Q: The target is the HicB-like antitoxin of toxin-antitoxin system domain-containing protein: MEFTAVYIEVPEGFIAFVEELPGVNTQGETLQEARENLQEATAMVLEANRELAEQSLAGKTVVKEQFVPVP

The starting antibody Fv, numbered sequentially along its heavy chain (HC) and light chain (LC), is: VH: QVQLQQSGAEVKKPGSSVKVSCKASGGSFRLIPISWVRQAPGQGLEWMGGINPFFDIANYAQKFQGRVTITADESTSTAYMELSSLRSEDTAVYYCAQIKSNLYYFGYWGKGTLVTVSS VL: SYVLTQPPSASGTPGQRVAISCSGSNSNIGRYIVHWYQQLPGAAPKLLIYSNNKRASGVPDRFSGSNSGTSASLAISRLQSEDEADYYCAAADVLKYTWVFGGGTKVTVL

In silico complex, binder last:
């Protein structure tokens, strides 16, 4: 699955967010800065989601596999 | 070099409301995400809530849900925190701080606004 | 809601190492991004350590942070008199867009 980054040009630069991930947003004075900041914010949210899921698995016997969804 | 200019000290009676302002200057963006943090005399820091003005989304600590309203005004580059139904326990210094949204920390801080609640 | 616990005080003599713990109300502080703030007397807080272990601009390398997954810690090596301040951990819940502070630790330089 791929994420959709959205960049909105404003007089000060760019506002950025990820459509598929509520709460992932940032800004940058240039498009490149906004991209880099969005990458960082996205990584933090994905890691937080992973850790929350792992917490729920404590004490359970599980099977994990890598999964790439087809649209 | 974002600078956050807060409104002046206030004295309020129990049951009333207070609205503290936080004007951002010196940065590239007219509006920035802002957090509000208070500190009662001799006590620790307490996060109250914050706003992302680009998405008009405000979130609050559960303790303050229903009493606090955080807003932003793009035309003046100013965020506001309004606390209603004031009690003596609300006597504190109220700080605004810039939320660095991609790193989730409080970067630039205002100097604080003392709000005193007394009869 | 999530609660962060710090020791209320810590002390050392100049040149010593002081460490401040920050533990959550569950054993999984590792799911949070932990930041540390320094508050000098009479001043607003300022960022000291961000993202568990990264120093803010201008912070000396004698300050270090860690997050083991079950506890976060701030260490001050080569303690100096100007380090006398209050220190707060904060946990960012990036999913809920909320923050919580620890109760703070007063560091005294003896």

A: All structures and outcomes here are computed predictions, untested by experiment.

Q: Does HC S28T+F29L+N52H with LC S51N make this a better binder?

A: No, a worse one is predicted. HC Ser28 hydrogen-bonds to target Glu29, HC Phe29 rests against target Glu12, Gln27 and Gly28, and HC Asn52 hydrogen-bonds to target Asn25. LC Ser51 only grazes target Met44. The variant cannot be placed reliably, so no single edit can be blamed. The starting design remains the baseline.

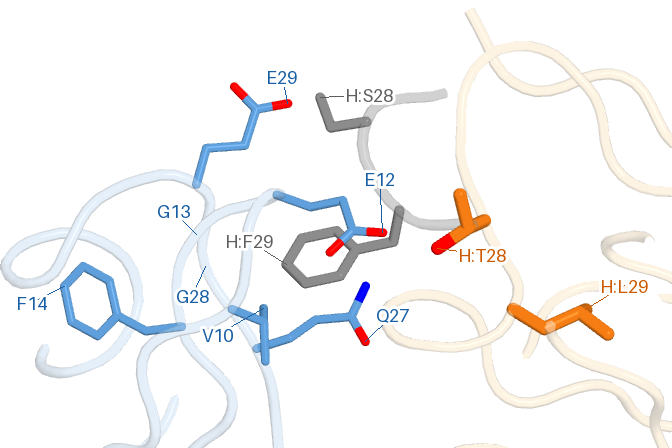
HC F29L and S28T are overlaid on the baseline pose near target Glu12, Gln27 and Glu29, with old side chains gray, new ones orange and target residues blue. Only one of the repeated predictions is pictured each time, with dashes for its possible hydrogen bonds; the text goes by what most predictions agree on, which may be fewer bonds.

Q: Briefly: HC F29L+P33R+F55S with LC V94L, and binding?

A: Predicted to impair it. Besides replacing HC Phe29, this removes the HC Phe55 ring from target Ile15, Phe17 and Asn25, a patch serine is probably too small and polar to cover. HC Pro33, beside target Gln27, and LC Val94, against target Val45, both grow. The variant's pose is uncertain.

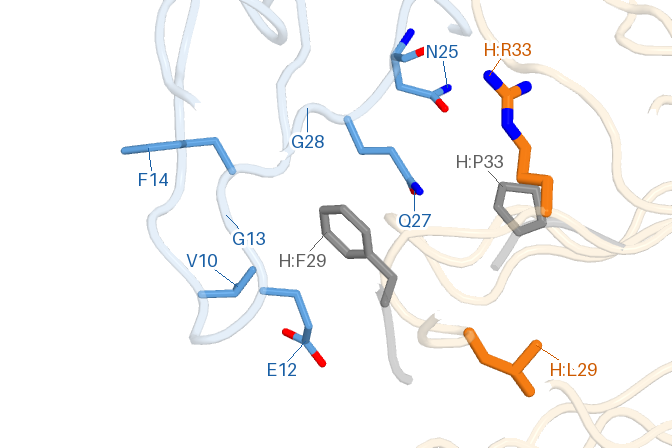
HC F29L and P33R are overlaid on the baseline pose near target Glu12, Asn25 and Gln27.

Q: Is HC F29Q alone expected to keep, gain or lose binding?

A: Likely to lose binding. No dependable pose emerges, but this edit isolates the position in CDR-H1. A flat ring may cover target Gln27 and Gly28, or support its own loop, better than flexible, polar glutamine.

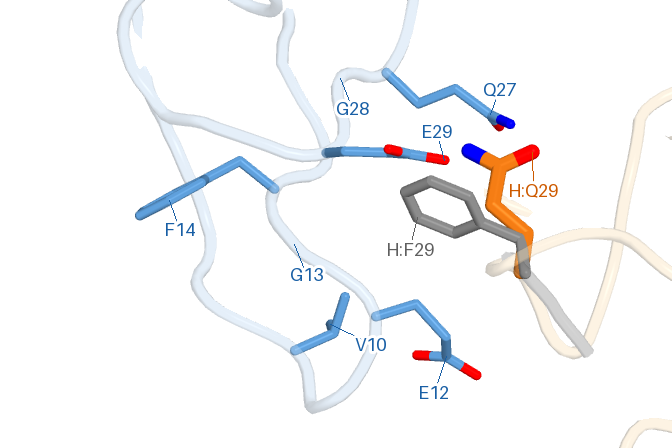
HC F29Q is overlaid on the baseline pose near target Glu12, Gln27 and Gly28.

Q: What consequence does HC F29T+F55V+S101K with LC R31I have?

A: Predicted binding becomes weaker. Two aromatic rings give way to short side chains, and LC Arg31, against target Leu52, is replaced. In CDR-H3, lysine may fit poorly where little HC Ser101 hydrogen-bonds to target Thr26 and the Asn25 backbone. The new contacts are unresolved.

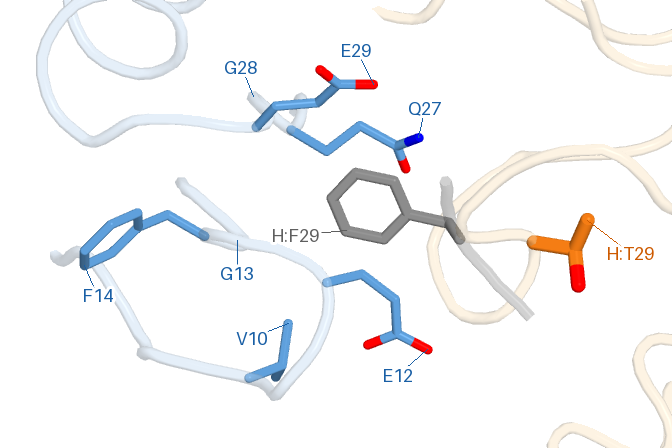
HC F29T is overlaid on the baseline pose near target Glu12, Gln27 and Gly28.

Q: Does HC R30L+P33Q+F54Y with LC R31Y weaken or strengthen the grip?

A: It strengthens the predicted grip, and becomes the baseline. HC Leu30 trades arginine's backbone hydrogen bond to target Glu12 for contact with Val10. HC Gln33 adds a hydrogen bond to target Asn25. HC position 54 shifts from target Ile15 and Gln27 to Ile8, Val10 and Ile15, while LC Tyr31 covers target Ala48 as well as Leu52.

Nearby, HC Ser28 swaps target Glu29 for the Pro11 backbone, HC Phe29 leaves target Glu12, and HC Leu31 and Ser101 gain contacts with target Gln27. Broader coverage of nonpolar surface plausibly helps, though the edits' shares are unknown.

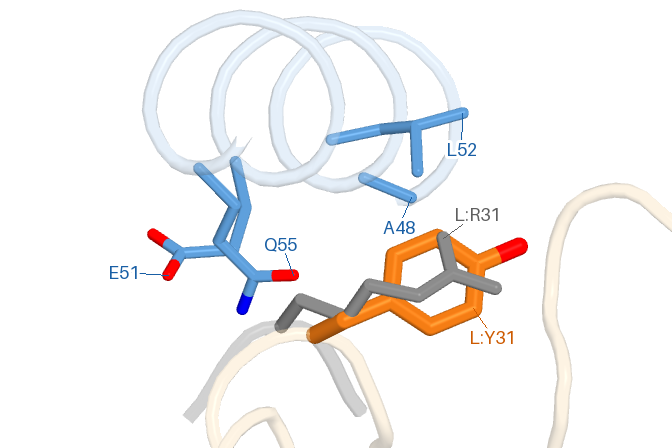
LC R31Y is shown with target Ala48, Glu51, Leu52 and Gln55.

Q: Is the HC L31F+Q33L+S101F+G107D variant predicted to bind more strongly?

A: No, it appears to bind far more weakly, with no trustworthy pose. The side-chain hydrogen bonds of HC Gln33 and Ser101 to the target's Asn25 to Gln27 strand become impossible. Phenylalanine might also crowd the spot where HC Leu31 meets target Val10, Ile15 and Gln27. HC Gly107 has no lasting target contact to lose.

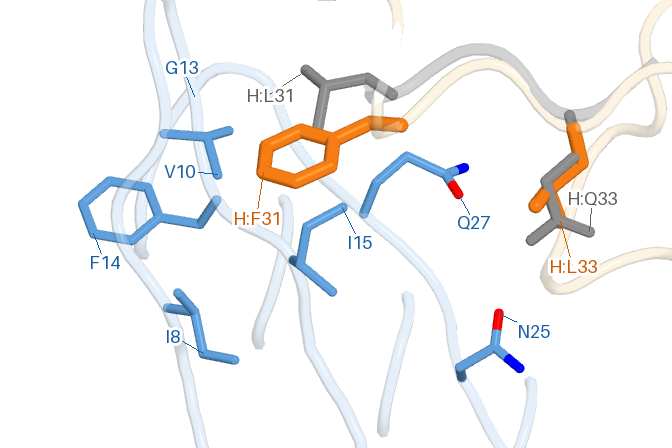
HC L31F and Q33L are overlaid on the baseline pose near target Val10, Ile15, Asn25 and Gln27.

Q: Does HC L31T+F55V+N102E with LC G30H make a better binder?

A: No, a much worse one is predicted. HC Asn102 hydrogen-bonds to target Asn37 and Glu40, so glutamate there could set two negative charges together. HC Leu31 and Phe55, both against target Ile15, shrink, and LC Gly30 gains bulk near target Glu51 and Gln55. Without a reliable pose, these remain possible causes.

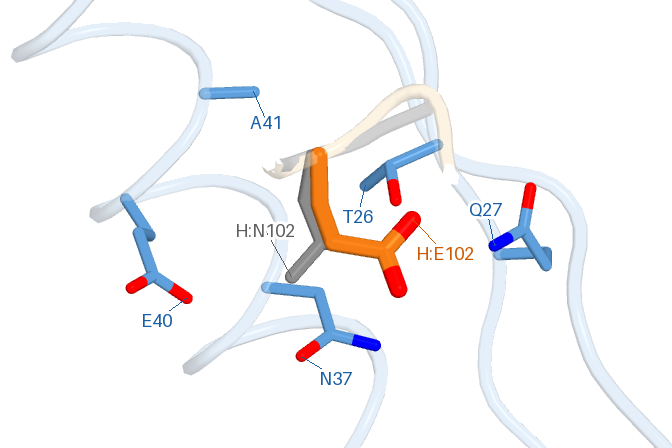
HC N102E is overlaid on the baseline pose near target Asn37 and Glu40.

Q: Briefly: HC G27R and binding?

A: Predicted to improve it. The glycine merely brushes target Glu12, whereas arginine lies against target Glu29 and forms a salt bridge with it. A long, positive side chain seems well suited to this acidic loop residue. HC Ser28 also gains a backbone hydrogen bond to target Glu12, and HC Leu31 reaches target Gly13. This is the new baseline.

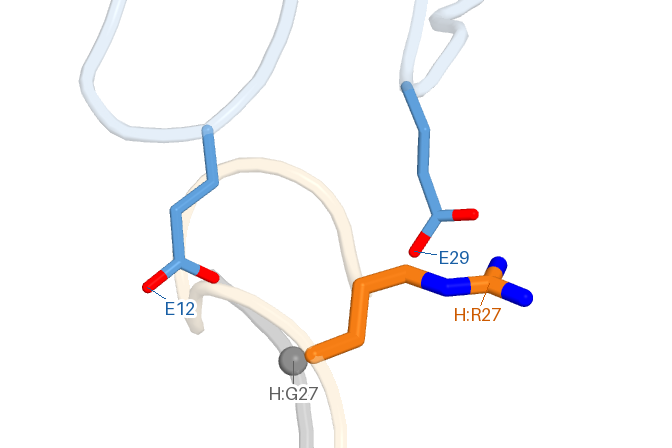
HC G27R is shown with target Glu12 and Glu29.

Q: Should HC Y54R+N102R with LC Y31E+L95F keep, gain or lose binding?

A: Likely to lose a great deal. Charges replace HC Tyr54 and LC Tyr31, both on nonpolar target surface, and the hydrogen-bonding HC Asn102. A rigid ring replaces LC Leu95 against target Val45, Ala48 and Asn49. The pose is unresolved, but burying charge against hydrophobic residues is generally costly.

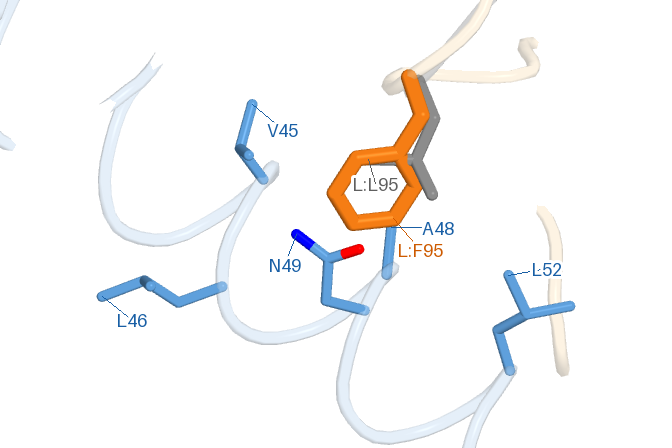
LC L95F is overlaid on the baseline pose near target Val45, Ala48 and Asn49.

Q: What consequence does HC L103H have?

A: Predicted binding becomes weaker. The leucine only skims target Glu40 and Met44, while histidine presses against Glu40 and hydrogen-bonds to it. HC Ser101 also gains a hydrogen bond to the target's Asn25 backbone. These contacts don't explain the loss, so extra hydrogen bonds are no guarantee.

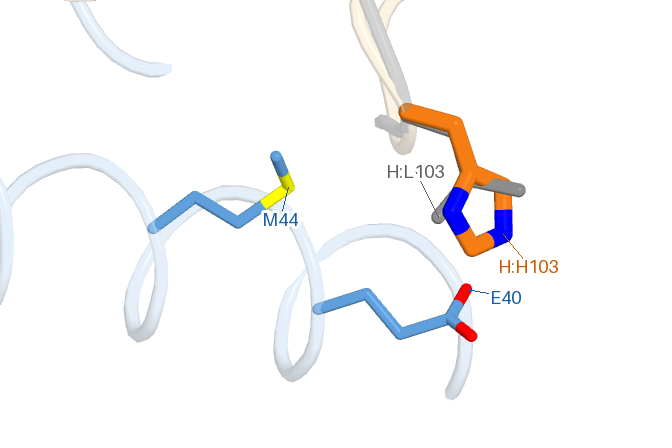
HC L103H is shown with target Glu40 and Met44.

Q: Does HC N52D+Y104F weaken or strengthen the grip?

A: It strengthens it in the prediction, and both edits join the baseline. HC Asp52 gives up asparagine's hydrogen bond to target Asn25, while HC Phe104 stays against target Met44. HC Ser28 loses packing with target Glu12, and HC Gln33 a hydrogen bond to target Gln27. The contacts offer no clear explanation. Dropping a hydroxyl may suit the nonpolar surroundings, but neither edit is isolated.

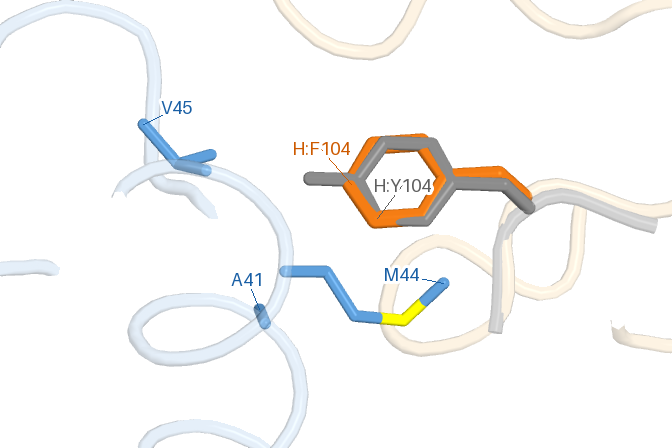
HC Y104F is shown with target Ala41, Met44 and Val45.

Q: Is LC I33V predicted to bind more strongly?

A: No, it appears to bind much more weakly. This CDR-L1 isoleucine touches target Met44, and valine, one carbon smaller, keeps no steady contact. HC Leu103 also slips off target Glu40. Reaching the methionine seems to need the longer side chain.

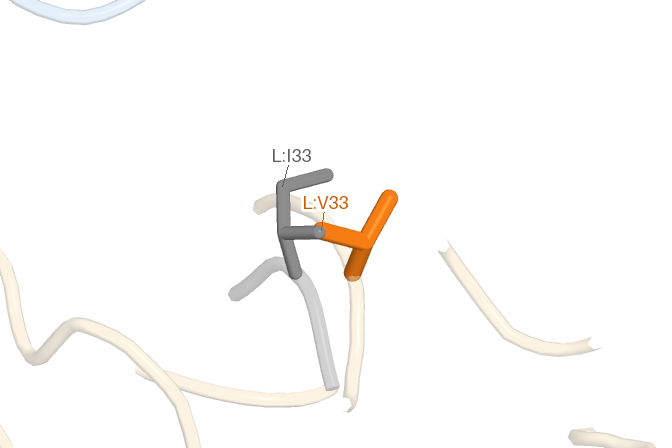
LC I33V is shown with the baseline laid onto the new pose and no target residue close enough to draw.

Q: Does HC Q33G+F55Y+N102L+F104V make a better binder?

A: No, a far worse one is predicted, and its placement is uncertain. Leucine cannot reproduce the side-chain hydrogen bonds of HC Asn102, and valine may fall short of target Met44. HC Phe55 gains a hydroxyl near target Ile15 and Phe17, while HC Gln33, now only brushing target Asn25 and Gln27, loses its side chain. Any of these could contribute.

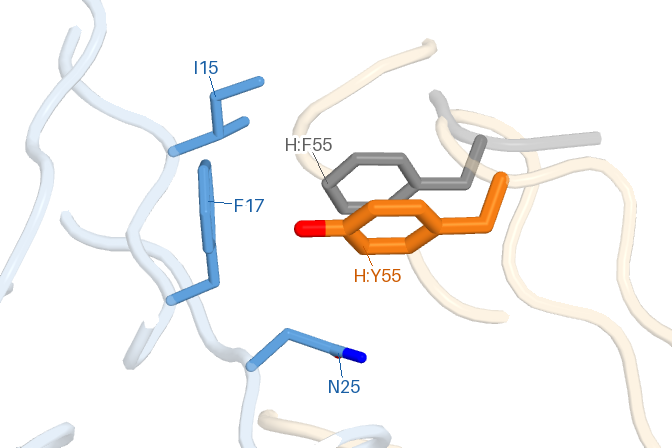
HC F55Y is shown with target Ile15, Phe17 and Asn25.

Q: Briefly: HC I57T and binding?

A: Essentially no predicted effect. Neither residue at this CDR-H2 position touches the target consistently, which probably explains the tolerance. HC Leu103 loses its contact with target Glu40 at no evident cost. The baseline keeps isoleucine.

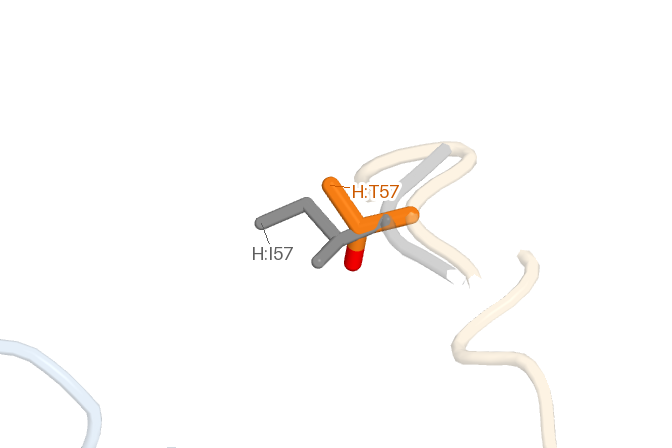
HC I57T is shown with no target residue close enough to draw.

Q: Should HC D52Q+K100L+L103W with LC L95Q keep, gain or lose binding?

A: Likely to lose heavily. HC Asp52 and Lys100 make only slight contact with target Asn25 and Asn37, respectively. Tryptophan may be too bulky where HC Leu103 meets target Glu40, and glutamine too polar for LC Leu95's place against target Val45 and Ala48. The pose is too uncertain to tell.

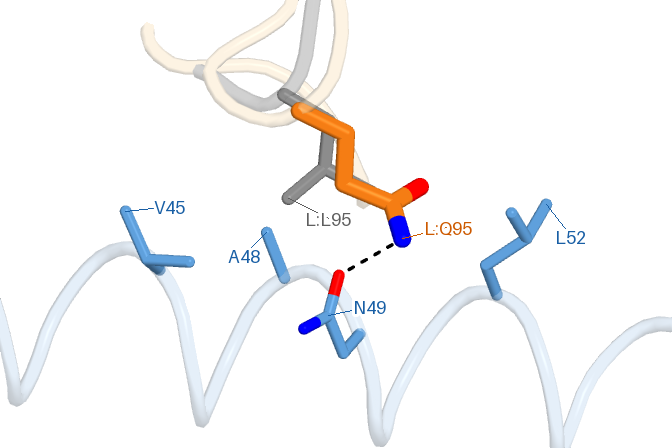
LC L95Q is shown with target Val45, Ala48, Asn49 and Leu52.

Q: What consequence does LC Y31R+S51F have?

A: Predicted binding becomes weaker. Tyrosine covers target Ala48 and Leu52, whereas the restored arginine just grazes Leu52 and Gln55. LC Phe51 makes fuller contact with target Met44 than serine does, but LC Leu95 loses target Val45. The lost helix coverage may outweigh that gain.

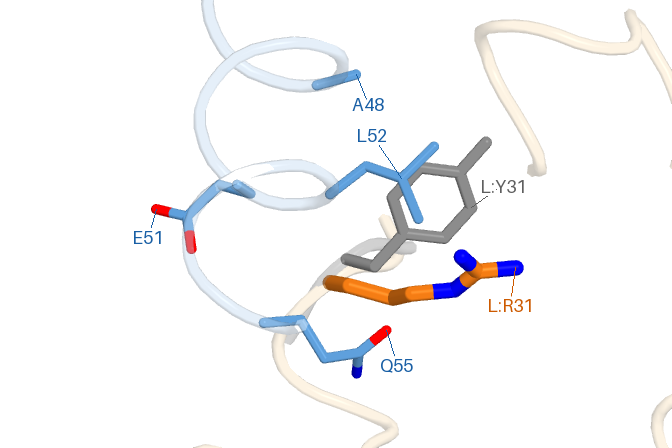
LC Y31R is shown with target Ala48, Glu51, Leu52 and Gln55.

Q: Does LC V94F weaken or strengthen the grip?

A: It greatly weakens the predicted grip. In CDR-L3, valine sits against target Val45 and Ala48, while phenylalanine meets Met44 and Ala48. LC Leu95 loses target Val45 and Ala48, and LC Tyr31 shifts from target Ala48 toward Glu51 and Gln55. The larger ring apparently pushes its neighbours out of place.

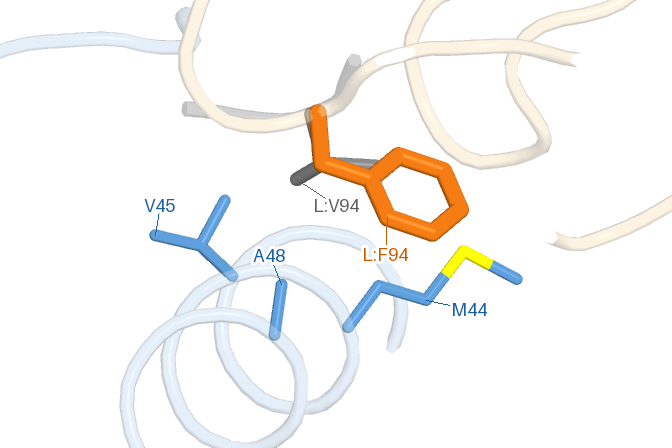
LC V94F is shown with target Met44, Val45 and Ala48.

Q: Which design is best overall?

A: The baseline carrying HC G27R+R30L+P33Q+N52D+F54Y+Y104F and LC R31Y. It is predicted to bind far better than the start, with moderate confidence in its interface.

Its sequence is: VH: QVQLQQSGAEVKKPGSSVKVSCKASGRSFLLIQISWVRQAPGQGLEWMGGIDPYFDIANYAQKFQGRVTITADESTSTAYMELSSLRSEDTAVYYCAQIKSNLFYFGYWGKGTLVTVSS VL: SYVLTQPPSASGTPGQRVAISCSGSNSNIGYYIVHWYQQLPGAAPKLLIYSNNKRASGVPDRFSGSNSGTSASLAISRLQSEDEADYYCAAADVLKYTWVFGGGTKVTVL

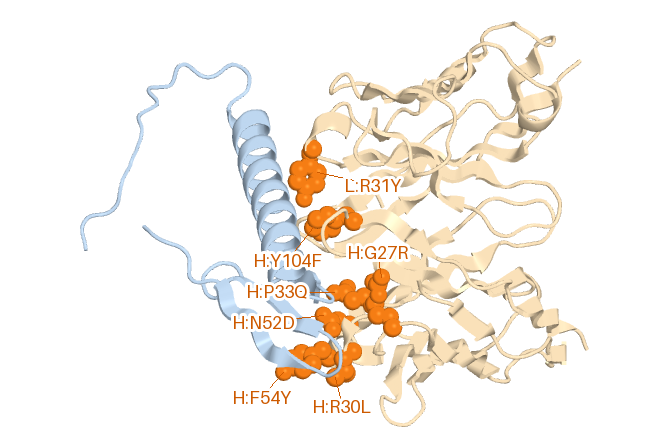
The final complex is shown with the target pale blue, the binder pale orange and side chains that differ from the start as orange spheres.

Q: What does this target want from a binder?

A: The predictions favor covering two largely nonpolar surfaces. On the target's strands, HC Leu30, Tyr54 and Phe55 supply hydrophobic or aromatic contact with Ile8, Val10, Ile15 and Phe17. On its helix, from Met44 to Leu52, the favored set is aromatic HC Phe104 and LC Tyr31 with aliphatic LC Ile33, Val94 and Leu95.

Between these surfaces, small polar HC Ser101 and Asn102 hydrogen-bond to target Asn25, Thr26, Gln27, Asn37 and Glu40. At the edge, positive HC Arg27 pairs with target Glu29.

Single edits argue against shrinking LC Ile33, enlarging LC Val94, putting histidine at HC 103 or, in the starting design, putting glutamine at HC 29. Charge on the nonpolar patches and bulk at HC 101 or 102 also look unfavorable, though that evidence comes only from combined edits.